# Designing a minibinder against inositol-1-monophosphatase

How does a small protein hold on to a surface that is both polar and greasy? This site on inositol-1-monophosphatase, from a flowering plant (Mesangiospermae), offers a β-strand whose backbone needs hydrogen-bond partners, flanked by aliphatic and aromatic side chains. A binder has to satisfy the first while fitting against the second.

Target sequence: MDSTRGEKTLRARVLERRKRTRRGCCSSRGCRMEEEGNGKPRDGTTNFAHCYPSFAVSVGVLFRGKPAAAAVVEFVGGPMCWNTRTFSAAAGGGAFCNGQRVHVSGTDKVEQSLLVTGFGYEHDDPWATNIDLFKEFTDVSRGVRRLGAAAVDMCHVALGIVEAYWEYHLKPWDMAAGVLIVEEAGGVVSCMDGGKYCVFDRSVLVSNGVLHAKLLERIGPATGKLKNKGIDFSLWYKPENYRAEL

Starting binder, 71 residues: MYSAEVTVPANPMEKRQIKQAAKLINEIRYPLEAEDLDDDRMRLRVRFDDDDDDDDDDDDDDDLVLFVSIV

Predicted structure:
Amino acid sequence: MDSTRGEKTLRARVLERRKRTRRGCCSSRGCRMEEEGNGKPRDGTTNFAHCYPSFAVSVGVLFRGKPAAAAVVEFVGGPMCWNTRTFSAAAGGGAFCNGQRVHVSGTDKVEQSLLVTGFGYEHDDPWATNIDLFKEFTDVSRGVRRLGAAAVDMCHVALGIVEAYWEYHLKPWDMAAGVLIVEEAGGVVSCMDGGKYCVFDRSVLVSNGVLHAKLLERIGPATGKLKNKGIDFSLWYKPENYRAEL
Amino acid sequence: MYSAEVTVPANPMEKRQIKQAAKLINEIRYPLEAEDLDDDRMRLRVRFDDDDDDDDDDDDDDDLVLFVSIV
């Protein structure tokens, strides 16, 4: 039994491996790579290693299993013109970028939408399914981007510059801040099968809301097929003594 | 009183951005301290004192969770 003196200490996983493969992308002398790392890169590590301006610091606070506060500091511009912009949200308080309130877009046709997704490196069945979804949505939308930073992609939905983002196999620290920011900007969040999202679920669709059901017409059945093969997208990580609703 | 903490690997530039994010979270009502541990690490600690009347003090071990990601 945990102590009631007891502030509870939870550890979050750092997304990137501890190994240092570079001195820093935005040093005072500009970006440079020191050495190749020995581990497999993750999308955010790859962007950082190449100085590609799609990476961020993401901080999410949950209270009683629900996102309560979020901050994302996005790196923008790139070599020779690095800058940042900040996103924040509190439950019930709205979403903000650089202190100004933001809202999702009002786009109501998939044909007029700009979409975003991401891919892991495992090349498993969810990966292959998402390659097919990428192809399908490229045919029916203005385009699909693959930028490589989940928290940044969700902030861009909240900012109204893209209409939706989805990805399989995300972790709670990838999603917690972005989900709140999207919701507080007036967006909609669900699992990729259309089910109610919990921060510990391993699939997410966020959108401007208006398009959510239309996007699920393709995404939902594709996800259902994966689940019928026995792939479980629920409860990747659960803190000790976490109580699910009901 | 609730608290959560995490230790993250961070270079000096990432530390600056974590401190910026911590400042934003502080402004939202969740005091968040960001402390340099050494050249390569930072500790973040959030505290929350919920004085609202829907508090129930049994079995609330995981009421406050802090997630930090550097992507």

All structures and binding effects here are computed with a model, not measured.

In the starting design, the binder's fourth strand pairs with the target backbone at Ala56, Ser58, Gly60 and Leu62. Its first helix lies across the target's sheet, and an aspartate-rich loop reaches target Arg64 and Arg243. Each trial edits the template, meaning the best design so far. Edits are always to the binder, and because they come in groups, the effect of any one is an inference.

## Trial 1

For Pro9Ser + Ile28Ala + Asp63Arg, the predicted verdict is a gain.

In the binder's first strand, Pro9 rests against target Arg18, whereas Ser9 makes a backbone hydrogen bond to target Glu16. Shortening helix residue Ile28 leaves only light contact near target Ala69 and Ala90, while nearby binder Ile25 gains target Val59 and Val61. Loop residue Arg63 keeps its backbone bond to target Arg64 but trades a salt bridge for a like-charge encounter. That seems unfavorable, so the new hydrogen bond and helix packing may outweigh it. This variant becomes the template.

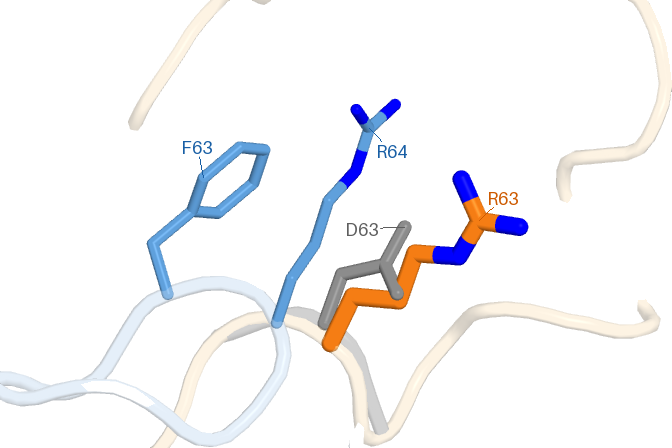
Asp63Arg beside target Phe63 and Arg64, with the old side chain gray, the new one orange and target residues blue. Only one of the repeated predictions is pictured each time, with dashes for its possible hydrogen bonds; the discussion ignores those that don't recur across predictions.

## Trial 2

The predicted affinity with Ile18Met + Asp52Ser + Arg63Met about equals the template's.

Helix position 18 covers target Val57 with either side chain, and loop position 52 has no stable contact. Met63 removes the like-charge pairing with target Arg64 and lies against target Leu10 and Tyr242. Since no benefit follows, that repulsion may cost little. The template stays.

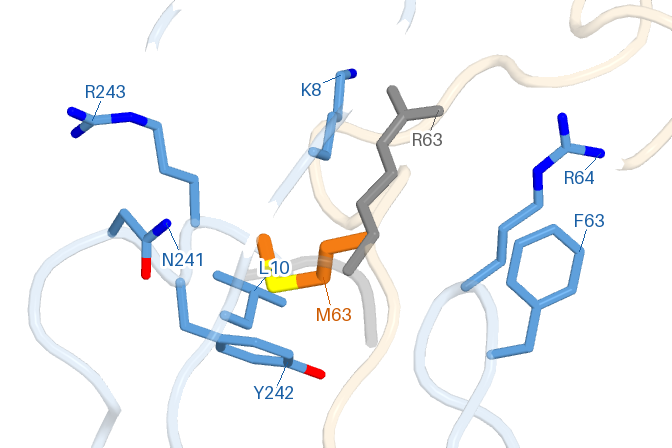
Arg63Met with target Leu10, Arg64 and Tyr242.

## Trial 3

Ala4Trp + Leu64Glu + Phe67Trp is predicted to be strongly destabilizing for binding.

The model cannot place this variant reliably, so only the old contacts can guide us. Binder Phe67, on the pairing strand, sits among target Leu62, Pro172, Trp173, Ala176 and Phe200, where tryptophan may be too large. Binder Ala4 and Leu64 only graze the target, but added bulk or charge could disturb their strands. The edits are dropped.

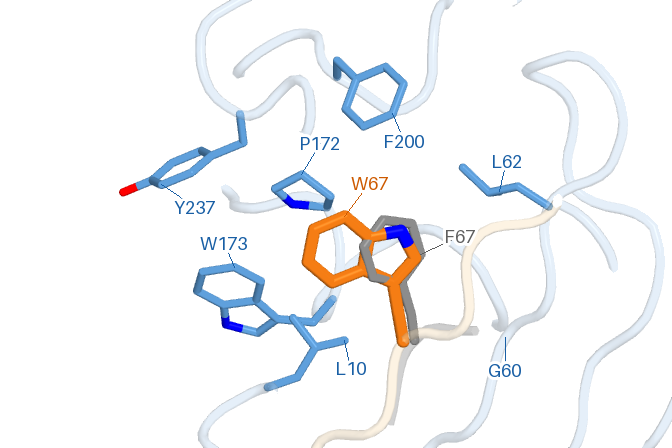
Phe67Trp with target Leu62, Pro172, Trp173 and Phe200.

## Trial 4

Val6Arg + Asp61Pro + Val68Ile seems binding-neutral in the model.

Arg6 gives up the first strand's contact with target Val14, and Pro61 loses a faint loop contact with target Leu10. On the pairing strand, Ile68 covers target Val59 as valine does, consistent with both being hydrophobic and β-branched. The binder shifts, and the template is retained.

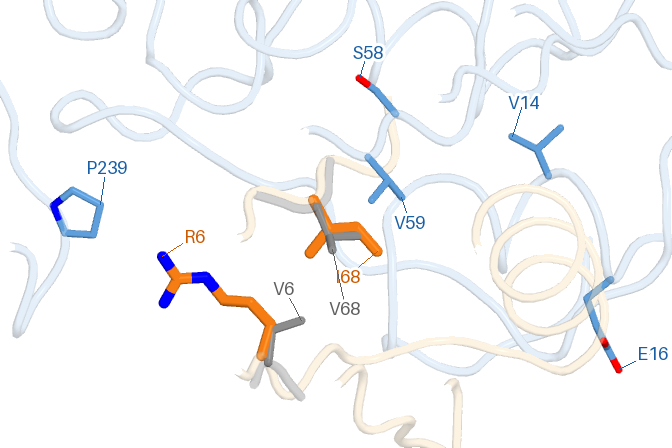
Val68Ile and Val6Arg with target Val14, Ser58 and Val59.

## Trial 5

For Met13Leu + Gln17Met + Val71Thr, the computed verdict is a gain.

The binder settles into a new position. Where helix residue Met13 meets target Phe48 and Phe75, Leu13 meets target Phe55, Phe75 and Trp82. One turn along, Met17 keeps glutamine's contacts with target Val57, Val73 and Phe75 and adds target Phe55 and Ala56. Replacing a polar amide with a flexible, nonpolar side chain plausibly suits this aromatic patch.

Thr71 preserves the strand's backbone bond to target Ala56 but loses contact with target Arg17. Binder Gln20 exchanges packing on target Thr86 for a hydrogen bond to target Thr84. All three edits enter the template.

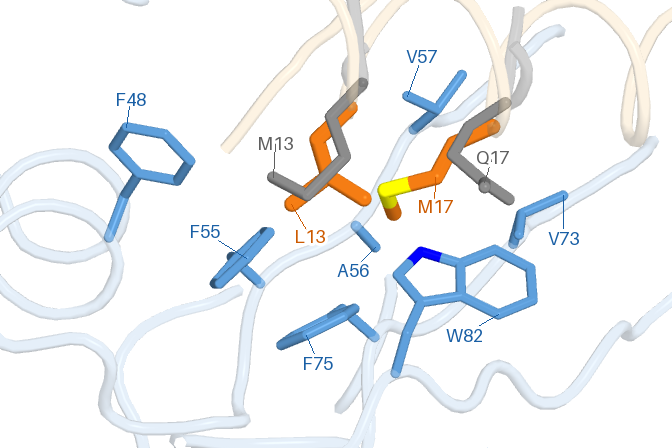
Gln17Met and Met13Leu with target Phe55, Val57, Phe75 and Trp82.

## Trial 6

The affinity expected from Asn11Ser + Asp62Ser + Val65Ile matches the template's.

Loop position 11 only brushes the target before and after. Ser62 turns faint loop contacts into packing against target Tyr242. On the pairing strand, Ile65 keeps valine's backbone bond to target Leu62 and its contact with target Tyr242, so the extra carbon appears to add little. Nothing is carried forward.

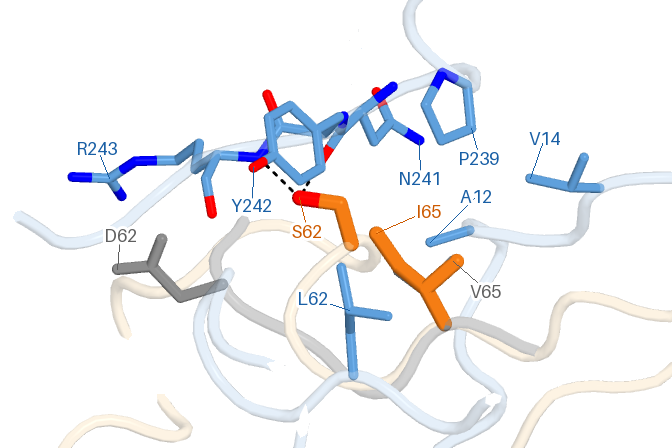
Asp62Ser and Val65Ile with target Leu62 and Tyr242, the old binder overlaid on the new pose.

## Trial 7

Tyr30Phe + Val65Ile + Ser69Lys is predicted to be neutral for binding.

Phe30, in the loop after the helix, covers target Val61, Ala68 and Ala69 as tyrosine does, suggesting that the hydroxyl is dispensable. Ile65 now leans on target Leu62 instead of Tyr242. Strand residue Lys69 keeps its contacts with target Ser58 and Trp173 and adds a salt bridge to target Asp174. The cost of stripping water from both charges may cancel their attraction. The template stands.

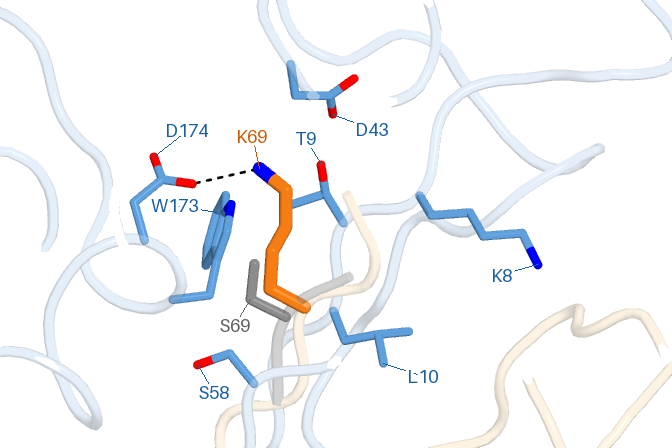
Ser69Lys with target Ser58, Trp173 and Asp174.

## Trial 8

In the model, Tyr30His + Leu44Phe + Val65Ile seems to hurt binding severely.

No dependable complex emerges. Ile65 is tolerated in trials 6 and 7, which points toward the other edits. His30 offers a more polar ring to the nonpolar patch at target Val61, Ala68 and Ala69. Leu44, in the binder's third strand, hardly reaches target Val59, so phenylalanine might instead upset the binder's own packing. The variant is discarded.

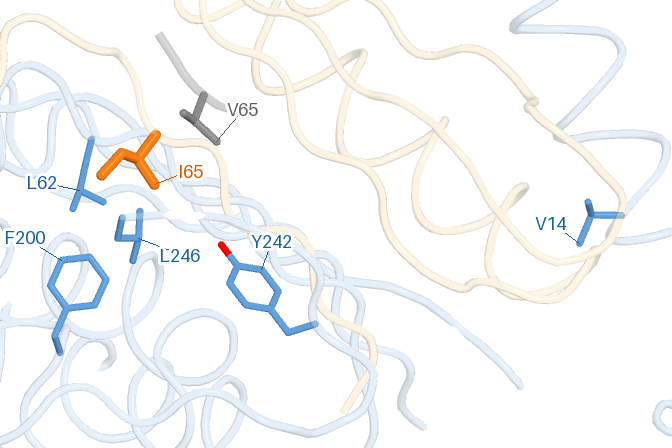
Val65Ile with target Leu62, Phe200 and Tyr242.

## Trial 9

For Glu5Ala + Asp58Phe + Phe67His, the predicted verdict is neutral.

Ala5, in the first strand, comes just within reach of target Arg17 and Arg18, while loop position 58 has no lasting contact either way. His67 keeps the backbone bond to target Gly60 and packs against target Trp173 and Ala176, but loses target Leu62, Pro172 and Phe200. A smaller flat ring apparently suffices without filling the pocket. The template is unchanged.

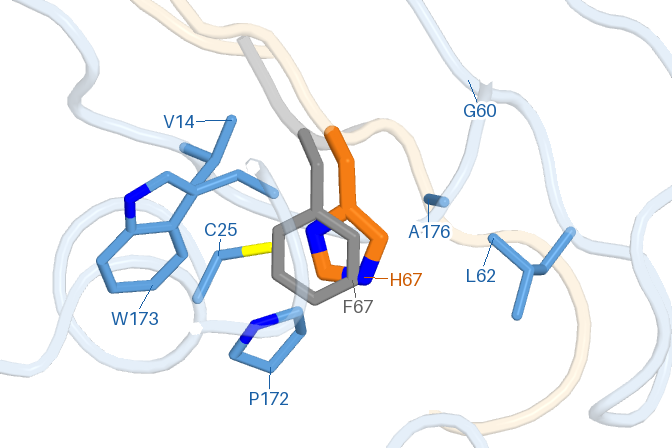
Phe67His with target Gly60, Leu62, Trp173 and Ala176.

## Trial 10

The predicted affinity with Met17Val + Ala21Trp + Leu66Glu falls far below the template's.

No credible binding arrangement is found, and each edit could contribute. Valine lacks the reach of binder Met17 across target Phe55, Val57 and Phe75. Binder Ala21 sits against target Val59, probably leaving no room for tryptophan. Glu66 puts a charge on the pairing strand, where leucine skims target Val59 and Val61. We keep the template.

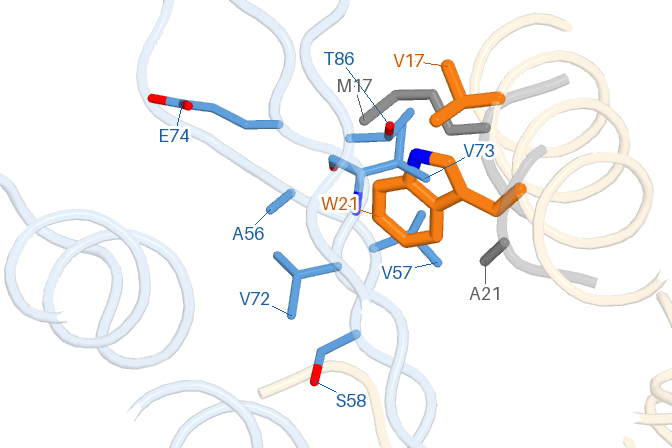
Met17Val and Ala21Trp with target Ala56, Val57 and Val73, the variant overlaid on the earlier design's pose.

## Trial 11

Ile25Val + Arg63Ile + Phe67Glu is computed to destabilize binding strongly.

Helix residue Ile25 packs across target Val59, Val61 and Ala69 through Ala71, a surface that Val25 only grazes. Ile63 keeps its backbone bond and gains target Tyr242. Glu67 loses target Leu62 and Phe200. Histidine loses these too without a predicted penalty, so a carboxylate in a nonpolar pocket is the likelier problem. As the binder shifts, its Leu13 and Met17 leave target Phe55, and Leu13 also leaves target Trp82. The edits are not kept.

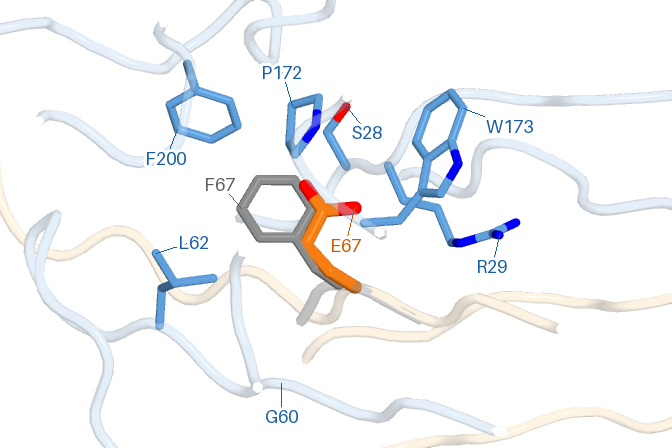
Phe67Glu with target Leu62, Pro172, Trp173 and Phe200.

## Trial 12

Asp50Pro + Leu66Ser + Phe67Met seems to hurt predicted binding badly.

Pro50 removes the binder loop's salt bridge to target Arg64 and its contact with target Phe63. Ser66 retains only a faint touch on target Gly60. Met67 keeps most of phenylalanine's partners, losing target Ala176, so the damage may come from the missing ring or from the other edits. Binder Leu13 and Met17 again slip from target Phe55, and the template stays.

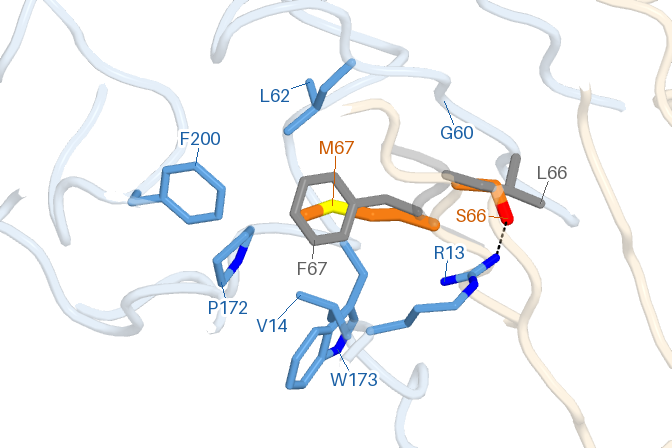
Phe67Met and Leu66Ser with target Gly60, Leu62, Trp173 and Phe200.

## Trial 13

For Val6Ile + Arg45Leu + Val65Leu, the modelled verdict is neutral.

Neither Ile6 nor Leu45, in the first and third strands, holds a contact with the target, and the residues they replace make little or none. Leu65 reproduces valine's backbone bond to target Leu62 and its packing on target Tyr242. This position seems to accept any of the branched aliphatic side chains. The template is retained.

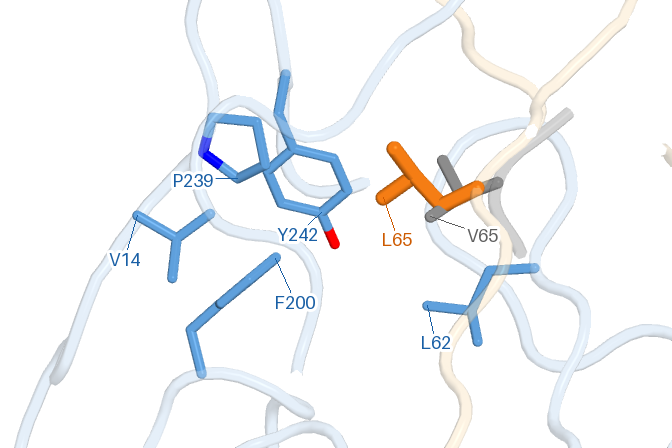
Val65Leu with target Leu62, Phe200 and Tyr242.

## Trial 14

The affinity expected from Ala4Glu + Leu13Lys + Leu44Lys trails the template's by a wide margin.

The model finds no convincing placement. Lys13 would bring a charge to target Phe55, Phe75 and Trp82 in place of leucine's nonpolar packing. Binder Ala4 has no stable target contact and Leu44 very little, so any harm there may act through the binder's fold. Both substitutions tried at position 44 accompany large predicted losses. None of these edits is kept.

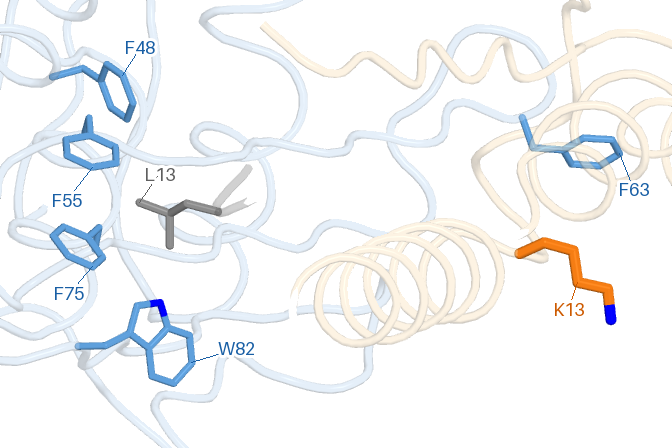
Leu13Lys with target Phe55, Phe75 and Trp82, the variant overlaid on the earlier design's pose.

## Trial 15

Ala4Ser + Gln20Glu + Asp62Asn is predicted to be neutral for binding.

Ser4 just reaches target Arg11. On the helix, Glu20 preserves glutamine's packing on target Val73 and hydrogen bond to target Thr84, which either side chain can accept. Asn62 replaces faint contacts with hydrogen bonds to the backbone of target Asn241 and Tyr242. Ordering a flexible loop may cost as much as these bonds return. The template stands.

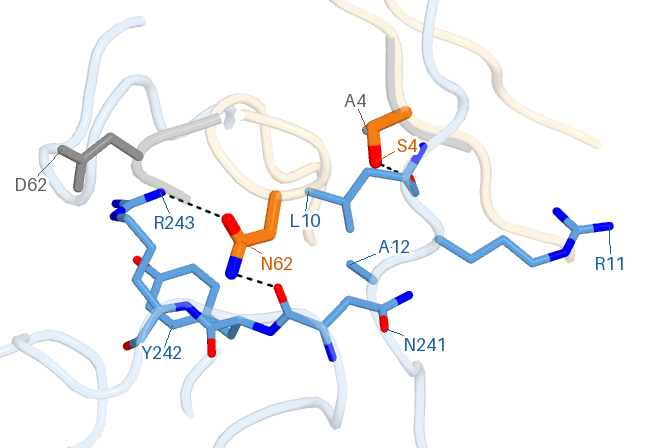
Asp62Asn and Ala4Ser with target Arg11, Asn241 and Tyr242, the old binder overlaid on the new pose.

## Trial 16

Tyr2Leu + Ser3Gln + Thr7Ile seems binding-neutral by prediction.

All three lie in the binder's first strand. Leu2 takes over tyrosine's contact with target Phe63, suggesting that nonpolar surface is enough there. Positions 3 and 7 form no persistent contact before or after. The template is unchanged.

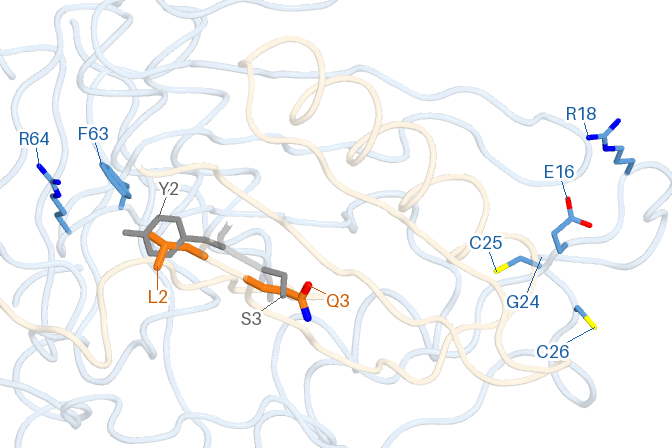
Ser3Gln and Tyr2Leu with target Phe63 and Arg64.

## Trial 17

For Glu5His + Leu64Ile + Ser69Phe, the predicted verdict is a loss.

His5 gains a hydrogen bond to target Glu16. On the pairing strand, Ile64 contacts target Val61 instead of Phe63, and Phe69 keeps serine's contacts with target Ser58 and Trp173. These local changes do not explain the result. The binder shifts, however, and its Leu13 and Met17 lose target Phe55, with Leu13 also losing target Trp82, as in trials 11 and 12. The edits are dropped.

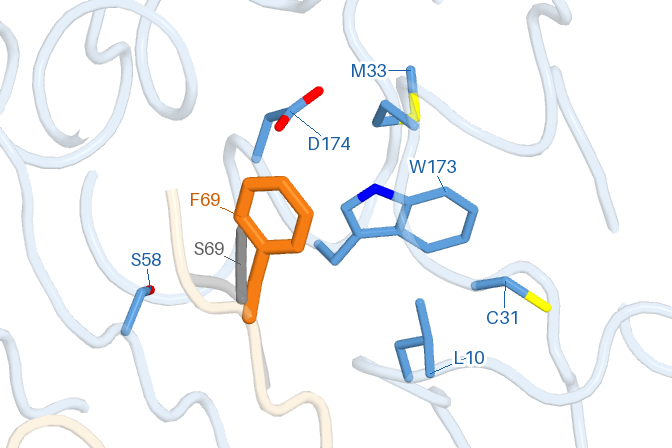
Ser69Phe with target Ser58, Trp173 and Asp174.

## What the target wants

The best design is the template from trial 5, carrying Pro9Ser + Met13Leu + Gln17Met + Ile28Ala + Asp63Arg + Val71Thr. It is predicted to bind far better than the starting design, with a confidently modelled interface.

Final sequence: MYSAEVTVSANPLEKRMIKQAAKLINEARYPLEAEDLDDDRMRLRVRFDDDDDDDDDDDDDDRLVLFVSIT

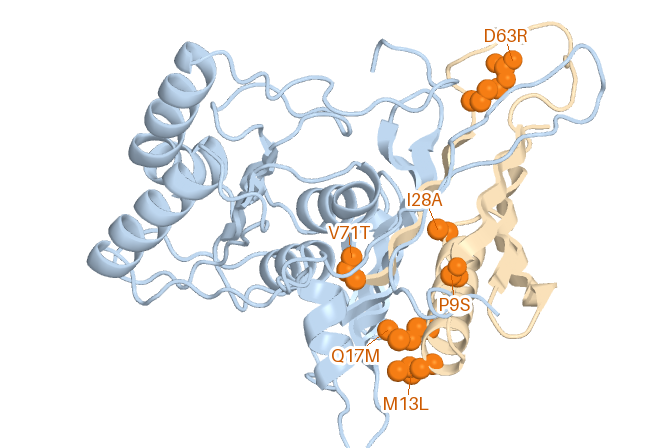
The final complex, with the target pale blue, the binder pale orange and side chains that differ from the start as orange spheres.

The predictions favor a paired strand beside a hydrophobic helix face. Binder positions 65, 67, 69 and 71 supply the backbone hydrogen bonds. Position 65 takes valine, isoleucine or leucine, and position 67 appears to suit a modest ring, phenylalanine or histidine, against target Trp173.

On the helix, the model favors Leu13 and Met17 against target Phe55, Phe75 and Trp82, a patch where contacts are lost in every weaker variant that can still be placed. It also favors keeping a small residue at 21, isoleucine at 25 and tyrosine or phenylalanine at 30, with a hydrogen-bond acceptor at 20 facing target Thr84.

The predictions argue against charge at binder positions 13 and 67, bulk at 21, tryptophan at 67 and replacing Leu44 or Leu66, although each of these is tested only alongside other edits. Extra salt bridges and hydrogen bonds at the margins bring no clear predicted reward, so the first priority is to keep the strand paired and the helix seated on the aromatic patch.